# Tuning an antibody Fv against a Rhizobium DUF6894 protein

The target is a DUF6894 domain-containing protein from Rhizobium, possibly just one domain of it. The site spans a helix and neighboring strands and loops, mixing hydrophobic side chains with acidic ones.

Target sequence: MLYYFNLCSDDWIDIDQQGVDLPTLEDARREADRAAREMVAELVLENRRIDGLRFEIADQDGNRLETVRFRDVIRFE

Starting Fv: VH: QVQLVQSGAEVKKPGASVKVSCKAFGYGSADLRTHWVRQAPGQGLEWVGWINKYFPQTNYAQKFQGRVTMTRDTSISTAYMELSRLRSDDTAVYYCARQGVENHELDIWGQGTMVTVSS VL: DIQMTQSPSSVSASVGDRVTIACRASESISNKLNWYQQRPGKAPQLLIYAASNLQSGVPSRFSGSGSGTDFTLTINSLQPEDFATYYCQQYYTGRWTFGGGTKLEIK

Modelled complex:
């Protein structure tokens, strides 16, 4: 099934027009989480904000299936 | 201290394809996209499209839909732009440039690659 | 796609002059506009981001203003290195567009 990984902030959205063919929503969540962790690591190294950034995973009809917030991919405890 | 280094100049005949590379050197910022922008001799800047660093996501300007393909090879920090069915008005310098995650500007540009299409 | 119209297409000016360059969007883009400078034979360089913010290292004689559809770049007290072509660029949508450019020439 195609899953679309829209990148969002508080004041903009970047729509995924291509999608990624993955077996399940859990696989899509895992991909968004991986990408978010890579991006957060680079933002931290550059001393830059991550607040407000998230992936919104959608299906081919544009239905929002899940949100992966960048702040939630980091372990603090 | 990020640098973008592009492949060398190309001379092509009409109908051919060209593939330009853009390799990143130095410690990366949290870059979101590599953009491609072209400039015909004596003309203005024209946005071609972008490719995402973290996903195989692309977005192309309408005039290039169906003729341009952007790819990347993360193992060598390299982005590619391939333009097919070349015609003489595709003669231009093709720049790559990087966009950061928080930013919507292109503050790091490659040196440009001249592509000449002539018979 | 959003069309960006720059005016004038060229301007002749002298060192020390004040120059204003206009950029108009075909629809509202909020403040989602950048300005670039391109010297002959060089890649473009960012001057202004988000309509009015100076990029690090850019001289304070450059300023940007505007929102919605009408934007300006102002250069106070032109210097010899400022003779170049200037481009506006919108990022309000996922398909970016540049203005046609304004060539600033020595008078």
């Amino acid at each position: 099934m195609l899953y679309y990984f829209n990148l969002c902030s508080d004041d903009w959205i970047d729509i995924d027009q291509q999608g990624v063919d993955l077996p399940t929503l859990e696989d899509a969540r895992r991909e968004a989480d991986r990408a978010a962790r890579e991006m957060v690591a680079e933002l931290v190294l550059e001393n830059r904000r991550i607040d407000g950034l998230r992936f919104e995973i959608a299906d081919q009809d544009g239905n929002r299936l899940e949100t992966v917030r960048f702040r939630d991919v980091i372990r603090f405890e | 201290q990020v640098q973008l280094v592009q492949s060398g100049a190309e001379v092509k005949k009409p109908g051919a394809s060209v593939k330009v590379s853009c390799k990143a050197f130095g410690y990366g910022s949290a870059d979101l996209r590599t953009h491609w922008v072209r400039q015909a001799p004596g003309q203005g800047l024209e946005w071609v499209g972008w490719i995402n660093k973290y996903f195989p996501q692309t977005n192309y300007a309408q005039k290039f839909q169906g003729r341009v393909t952007m790819t990347r090879d993360t193992s060598i920090s390299t982005a590619y732009m391939e333009l097919s069915r070349l015609r003489s008005d595709d003669t231009a310098v093709y720049y790559c440039a990087r966009q950061g995650v928080e930013n919507h500007e292109l503050d790091i540009w490659g040196q440009g690659t001249m592509v000449t299409v002539s018979s | 796609d959003i069309q960006m119209t720059q005016s004038p297409s060229s301007v002749s000016a002298s060192v020390g002059d004040r120059v204003t360059i206009a950029c108009r969007a075909s629809e509202s883009i909020s403040n989602k506009l950048n300005w670039y400078q391109q010297r002959p034979g060089k890649a473009p360089q960012l001057l202004i981001y988000a309509a009015s913010n100076l990029q690090s290292g850019v001289p304070s004689r450059f300023s940007g203003s505007g929102s919605g559809t009408d934007f300006t770049l102002t250069i106070n007290s032109l210097q010899p290195e400022d003779f170049a072509t200037y481009y506006c660029q919108q990022y309000y949508t996922g398909r970016w567009t540049f203005g046609g450019g304004t060539k600033l020439e020595i008078k």

Numbering runs sequentially along each chain, with binder residues marked VH or VL. All structures and binding outcomes here are computer predictions, not measurements.

## Trial 1: VH L32V/F55P

Here VH L32V/F55P lowers predicted binding, so the starting design remains the current lead. Originally, VH L32 rests against target L7, while VH F55 in CDR-H2 nestles among target F5, E31, A35 and F55. The variant cannot be placed reliably. Proline may leave that pocket underfilled or distort the loop, but this pair doesn't isolate either mutation.

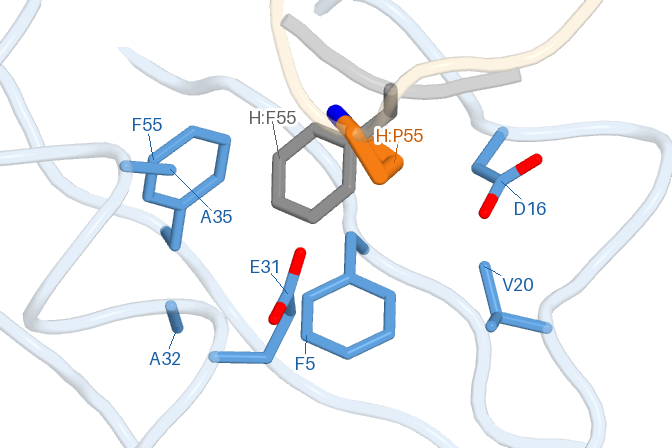
VH F55P, old side chain gray and new orange, with target residues including F5, A35 and F55 in blue. Only one of the repeated predictions is pictured each time, with dashes for its possible hydrogen bonds; the description keeps to bonds found in a majority of the models.

## Trial 2: VH N59R

So, VH N59R versus the current lead: they are predicted to bind about the same. Asparagine only grazes target Q17, whereas the longer arginine lies against it and forms a hydrogen bond. That extra contact brings no clear benefit, and the mutation is dropped.

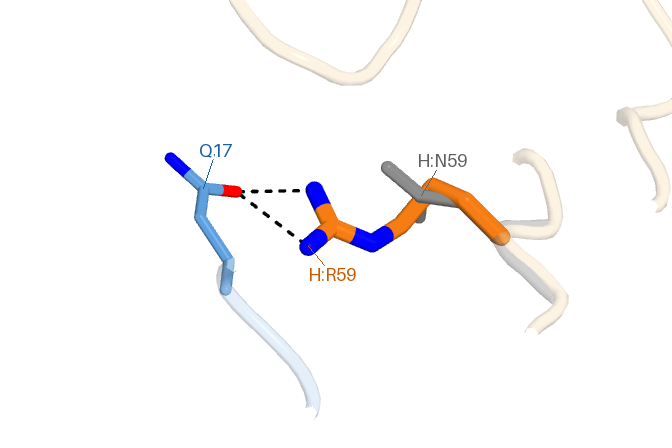
VH N59R beside target Q17, with the old binder overlaid on the new pose.

## Trial 3: VH F55Y

Computationally, the binder carrying VH F55Y binds less well than the current lead, which stays. There is no dependable pose to inspect. A plausible reading is that the pocket around target F5 and F55 accommodates tyrosine's polar hydroxyl poorly.

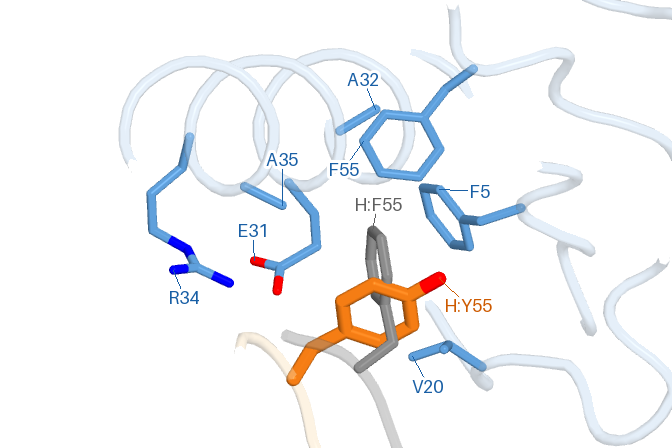
VH F55Y with target F5, E31, A35 and F55.

## Trial 4: VH L32A/H104V

Against this target, VH L32A/H104V is modelled to be about as good a binder as the current lead. Alanine gives up the contact with target L7, and valine loses histidine's hydrogen bond and packing with target W12. Those interactions seem dispensable in this background. Neither mutation is kept.

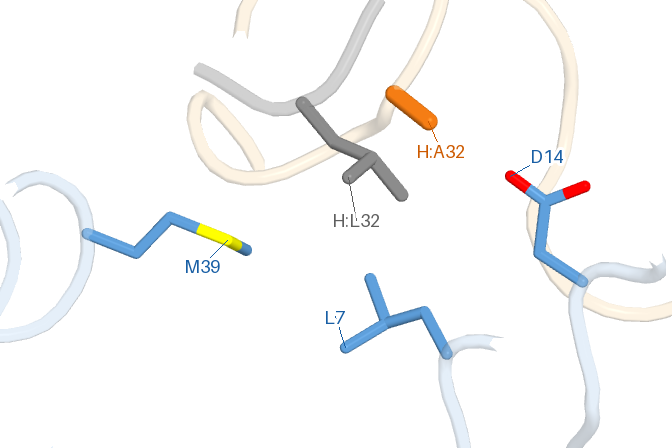
VH L32A with target L7, D14 and M39.

## Trial 5: VH F55T

With VH F55T in place, the binder is predicted to underperform the current lead, so phenylalanine stays. The variant's pose is uncertain, but threonine is probably too short and polar to replace a ring that reaches both helix and strands of the target.

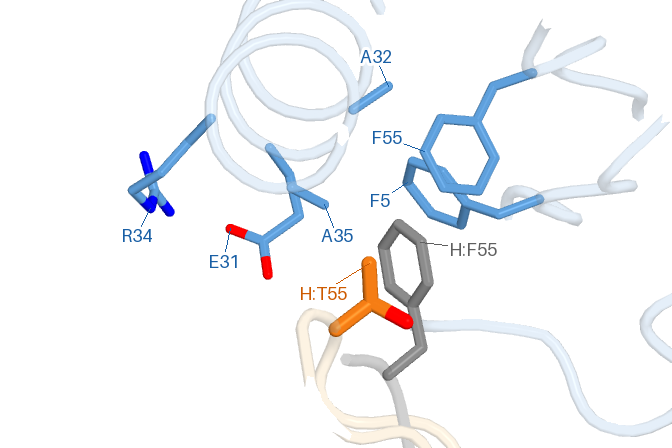
VH F55T with target F5, E31, A35 and F55.

## Trial 6: VH V101L

Here VH V101L raises predicted binding by a wide margin, and the variant becomes the current lead. Valine at this CDR-H3 position touches target M39 and L43, while leucine touches W12 and M39. Its extra reach probably helps bridge the target's loop and helix with hydrophobic surface.

CDR-H1 contacts change too: VH Y27 meets target L45, and VH S29 gains a backbone hydrogen bond to target E46. Some packing disappears, including VH H104 against target W12, so the benefit may reflect a broader resettling.

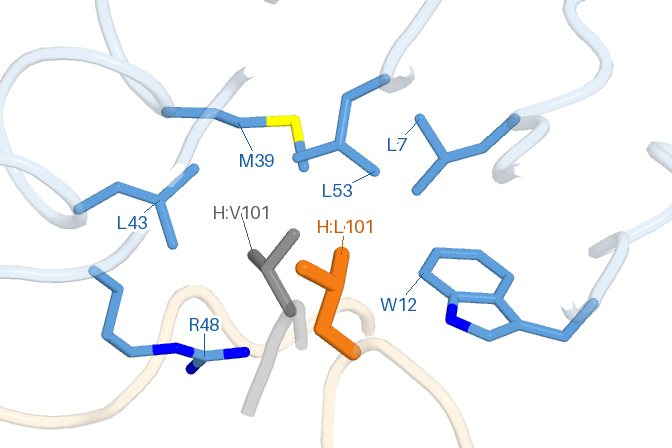
VH V101L among target residues including W12, M39 and L43.

## Trial 7: VL K32R

Set VL K32R against the current lead, and expected binding is about equal. Neither lysine nor arginine at this CDR-L1 position holds a contact with the target. Some VH contacts reshuffle without net benefit, and lysine is retained.

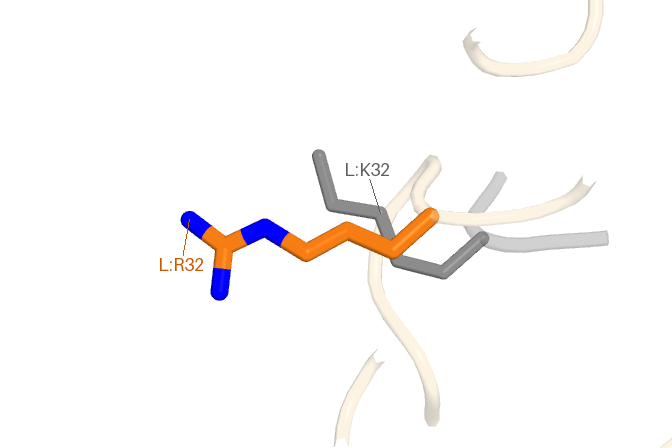
VL K32R, with no target residue close enough to draw.

## Trial 8: VH D31S

In the computation, the binder carrying VH D31S compares favorably with the current lead and replaces it. Neither side chain engages the target steadily, so direct contacts don't explain this. Removing a negative charge may ease repulsion from the acidic helix. Elsewhere, VH A30 gains a backbone hydrogen bond to target E46 while losing contact with M39, and VH Y54 settles against target E42.

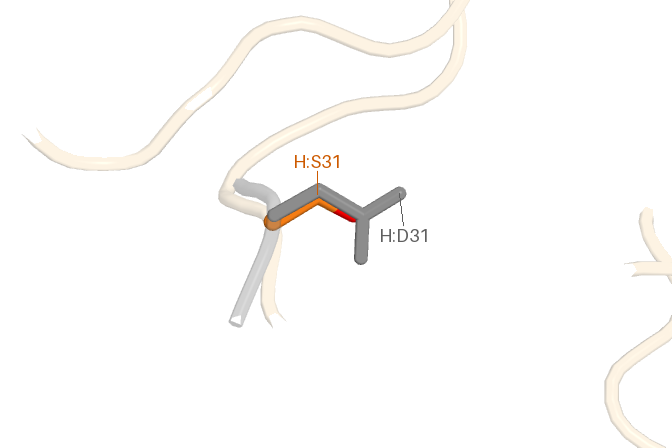
VH D31S, with no target residue in drawing range.

## Trial 9: VH L101F

For this target, VH L101F is predicted to be roughly as good as the current lead. Phenylalanine keeps target W12 and M39 and adds L43. The patch apparently has room for a ring but gains little from it, so leucine stays.

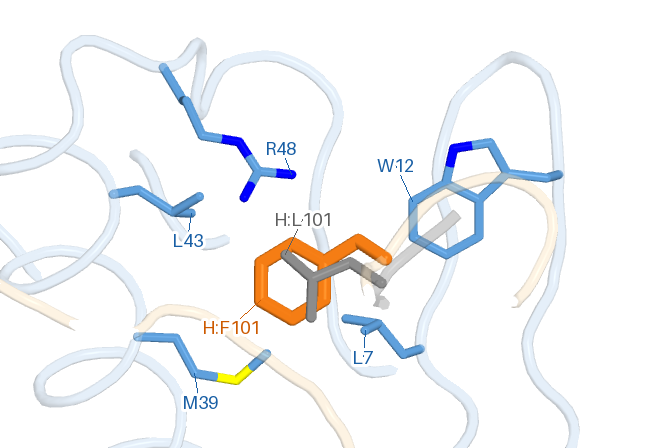
VH L101F with target W12, M39 and L43.

## Trial 10: VH E102M

With VH E102M in place, the binder matches the current lead in modelled binding. Glutamate leans on target W12. Methionine does too, adding a backbone hydrogen bond there and reaching target L53, while VH L32 loses target L7. The added contacts yield no clear gain, and glutamate is kept.

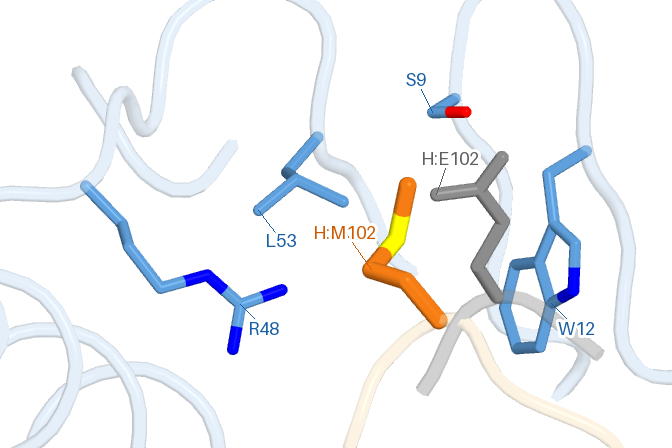
VH E102M with target S9, W12, R48 and L53.

## Trial 11: VH R33L

Here VH R33L weakens predicted binding and is not carried forward. Arginine in CDR-H1 forms a salt bridge with target D14, whereas the shorter, uncharged leucine finds no lasting partner. Losing that charge pair is the likely cost.

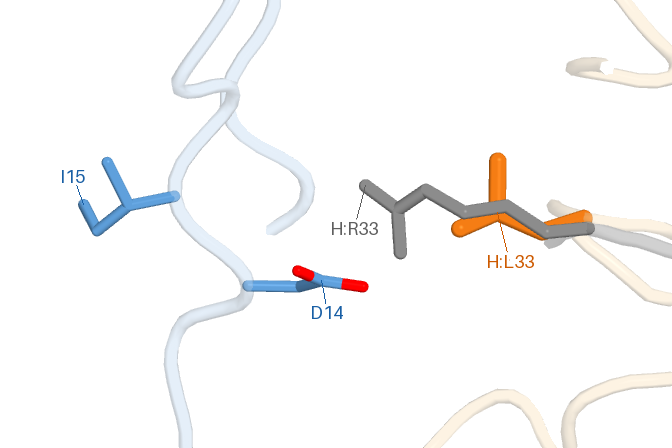
VH R33L beside target D14 and I15.

## Trial 12: VH N103S/E105A

So, VH N103S/E105A versus the current lead: the variant is predicted to bind tighter, and both mutations are kept. Neither CDR-H3 position has a persistent target contact before or after. Elsewhere, VH L32 loses target L7 and VH E102 loses target W12, so contacts don't explain the gain. Less negative charge could again suit the acidic target, but neither mutation can be credited alone.

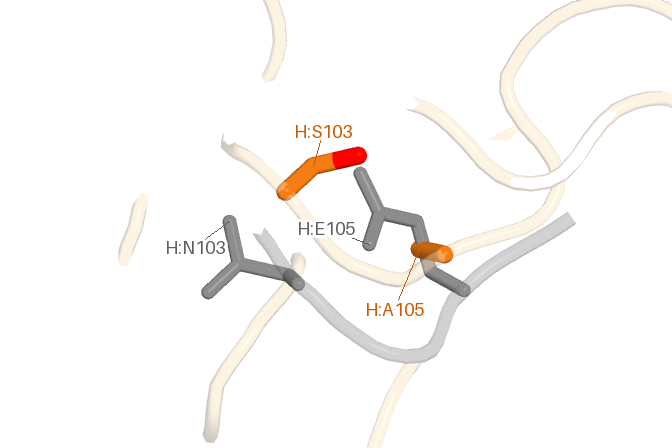
VH N103S/E105A, with no target residue near enough to show.

## Trial 13: VH S29N/F55L

Computationally, the binder carrying VH S29N/F55L binds comparably to the current lead, which stands. Serine's hydrogen bonds to target E42 and E46 give way to glancing contact. Leucine keeps target F5 and A35 but loses V20, E31 and F55, while VH Y54 picks up target A35. At least in this pairing, a sizeable nonpolar side chain seems able to stand in for the ring.

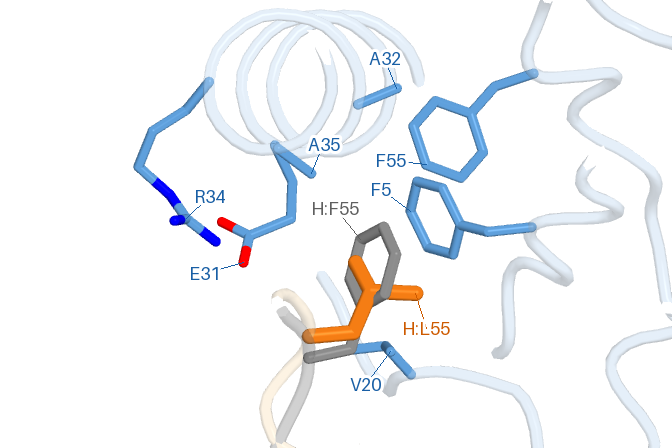
VH F55L with target F5, V20, E31, A35 and F55.

## Trial 14: VH H104Q/VL K32R

On this target, VH H104Q/VL K32R is expected to bind about as well as the current lead. VH H104 lies against target W12 and D14, whereas glutamine hydrogen bonds to the backbone of target I13. VL R32 bonds to that backbone too, where lysine had no regular partner. The exchange looks even, and the pair is set aside.

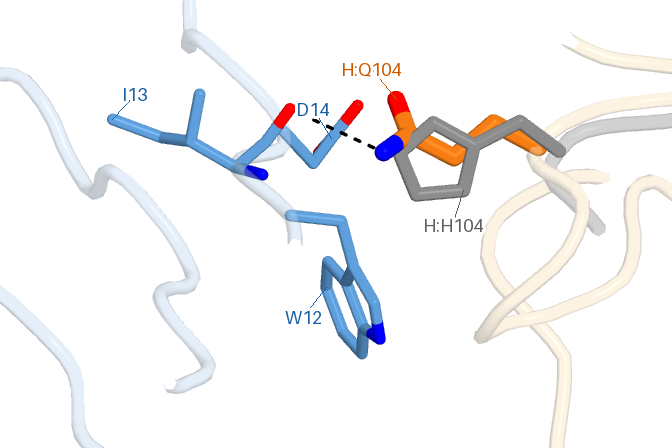
VH H104Q with target W12, I13 and D14.

## Trial 15: VH G28Y

With VH G28Y in place, predicted binding is level with the current lead. Glycine just brushes target E46, while tyrosine lies against target E42 and L45. Covering more helix brings no evident advantage, so glycine stays.

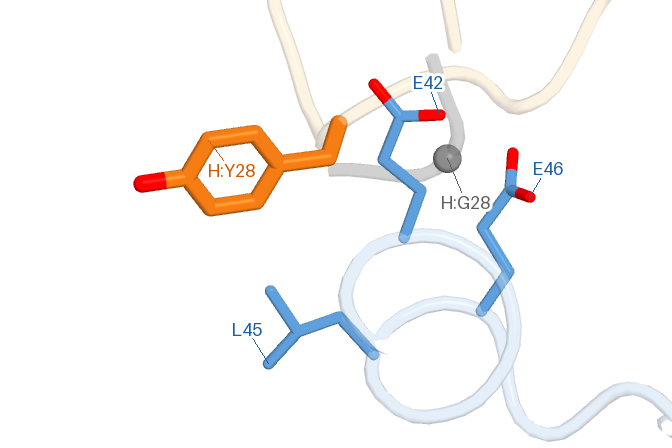
VH G28Y with target E42, L45 and E46.

## The overall best and what the target wants

The top-ranked design is the trial 12 variant, carrying VH D31S/V101L/N103S/E105A. It is predicted to bind far better than the start, with a confidently modelled interface.

Final Fv: VH: QVQLVQSGAEVKKPGASVKVSCKAFGYGSASLRTHWVRQAPGQGLEWVGWINKYFPQTNYAQKFQGRVTMTRDTSISTAYMELSRLRSDDTAVYYCARQGLESHALDIWGQGTMVTVSS VL: DIQMTQSPSSVSASVGDRVTIACRASESISNKLNWYQQRPGKAPQLLIYAASNLQSGVPSRFSGSGSGTDFTLTINSLQPEDFATYYCQQYYTGRWTFGGGTKLEIK

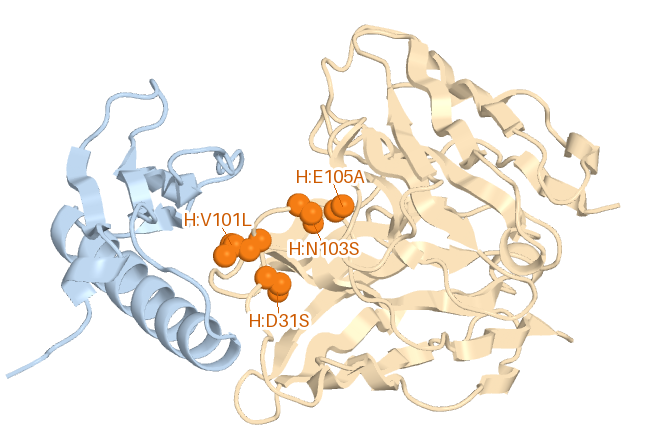
The final complex, target pale blue and binder pale orange, with side chains that differ from the start as orange spheres.

The predictions favor a VH-led interface with two hydrophobic anchors. VH 101 does best with leucine or phenylalanine against target W12, M39 and L43. VH 55 suits phenylalanine near target F5 and A35, with leucine tolerated alongside VH S29N.

Around those anchors, the predictions favor keeping VH R33 paired with target D14. VH K53 and Y54 also hold target E42, through a salt bridge and a hydrogen bond respectively, though neither is varied here. Serine is preferred over aspartate at VH 31, and VH N103S/E105A is favored as a pair, possibly because both changes shed negative charge.

For predicted binding, avoid tyrosine, threonine and probably proline at VH 55, valine at VH 101, and losing the charge at VH 33. Extra contacts at VH 28, 59 or 102 offer little by themselves.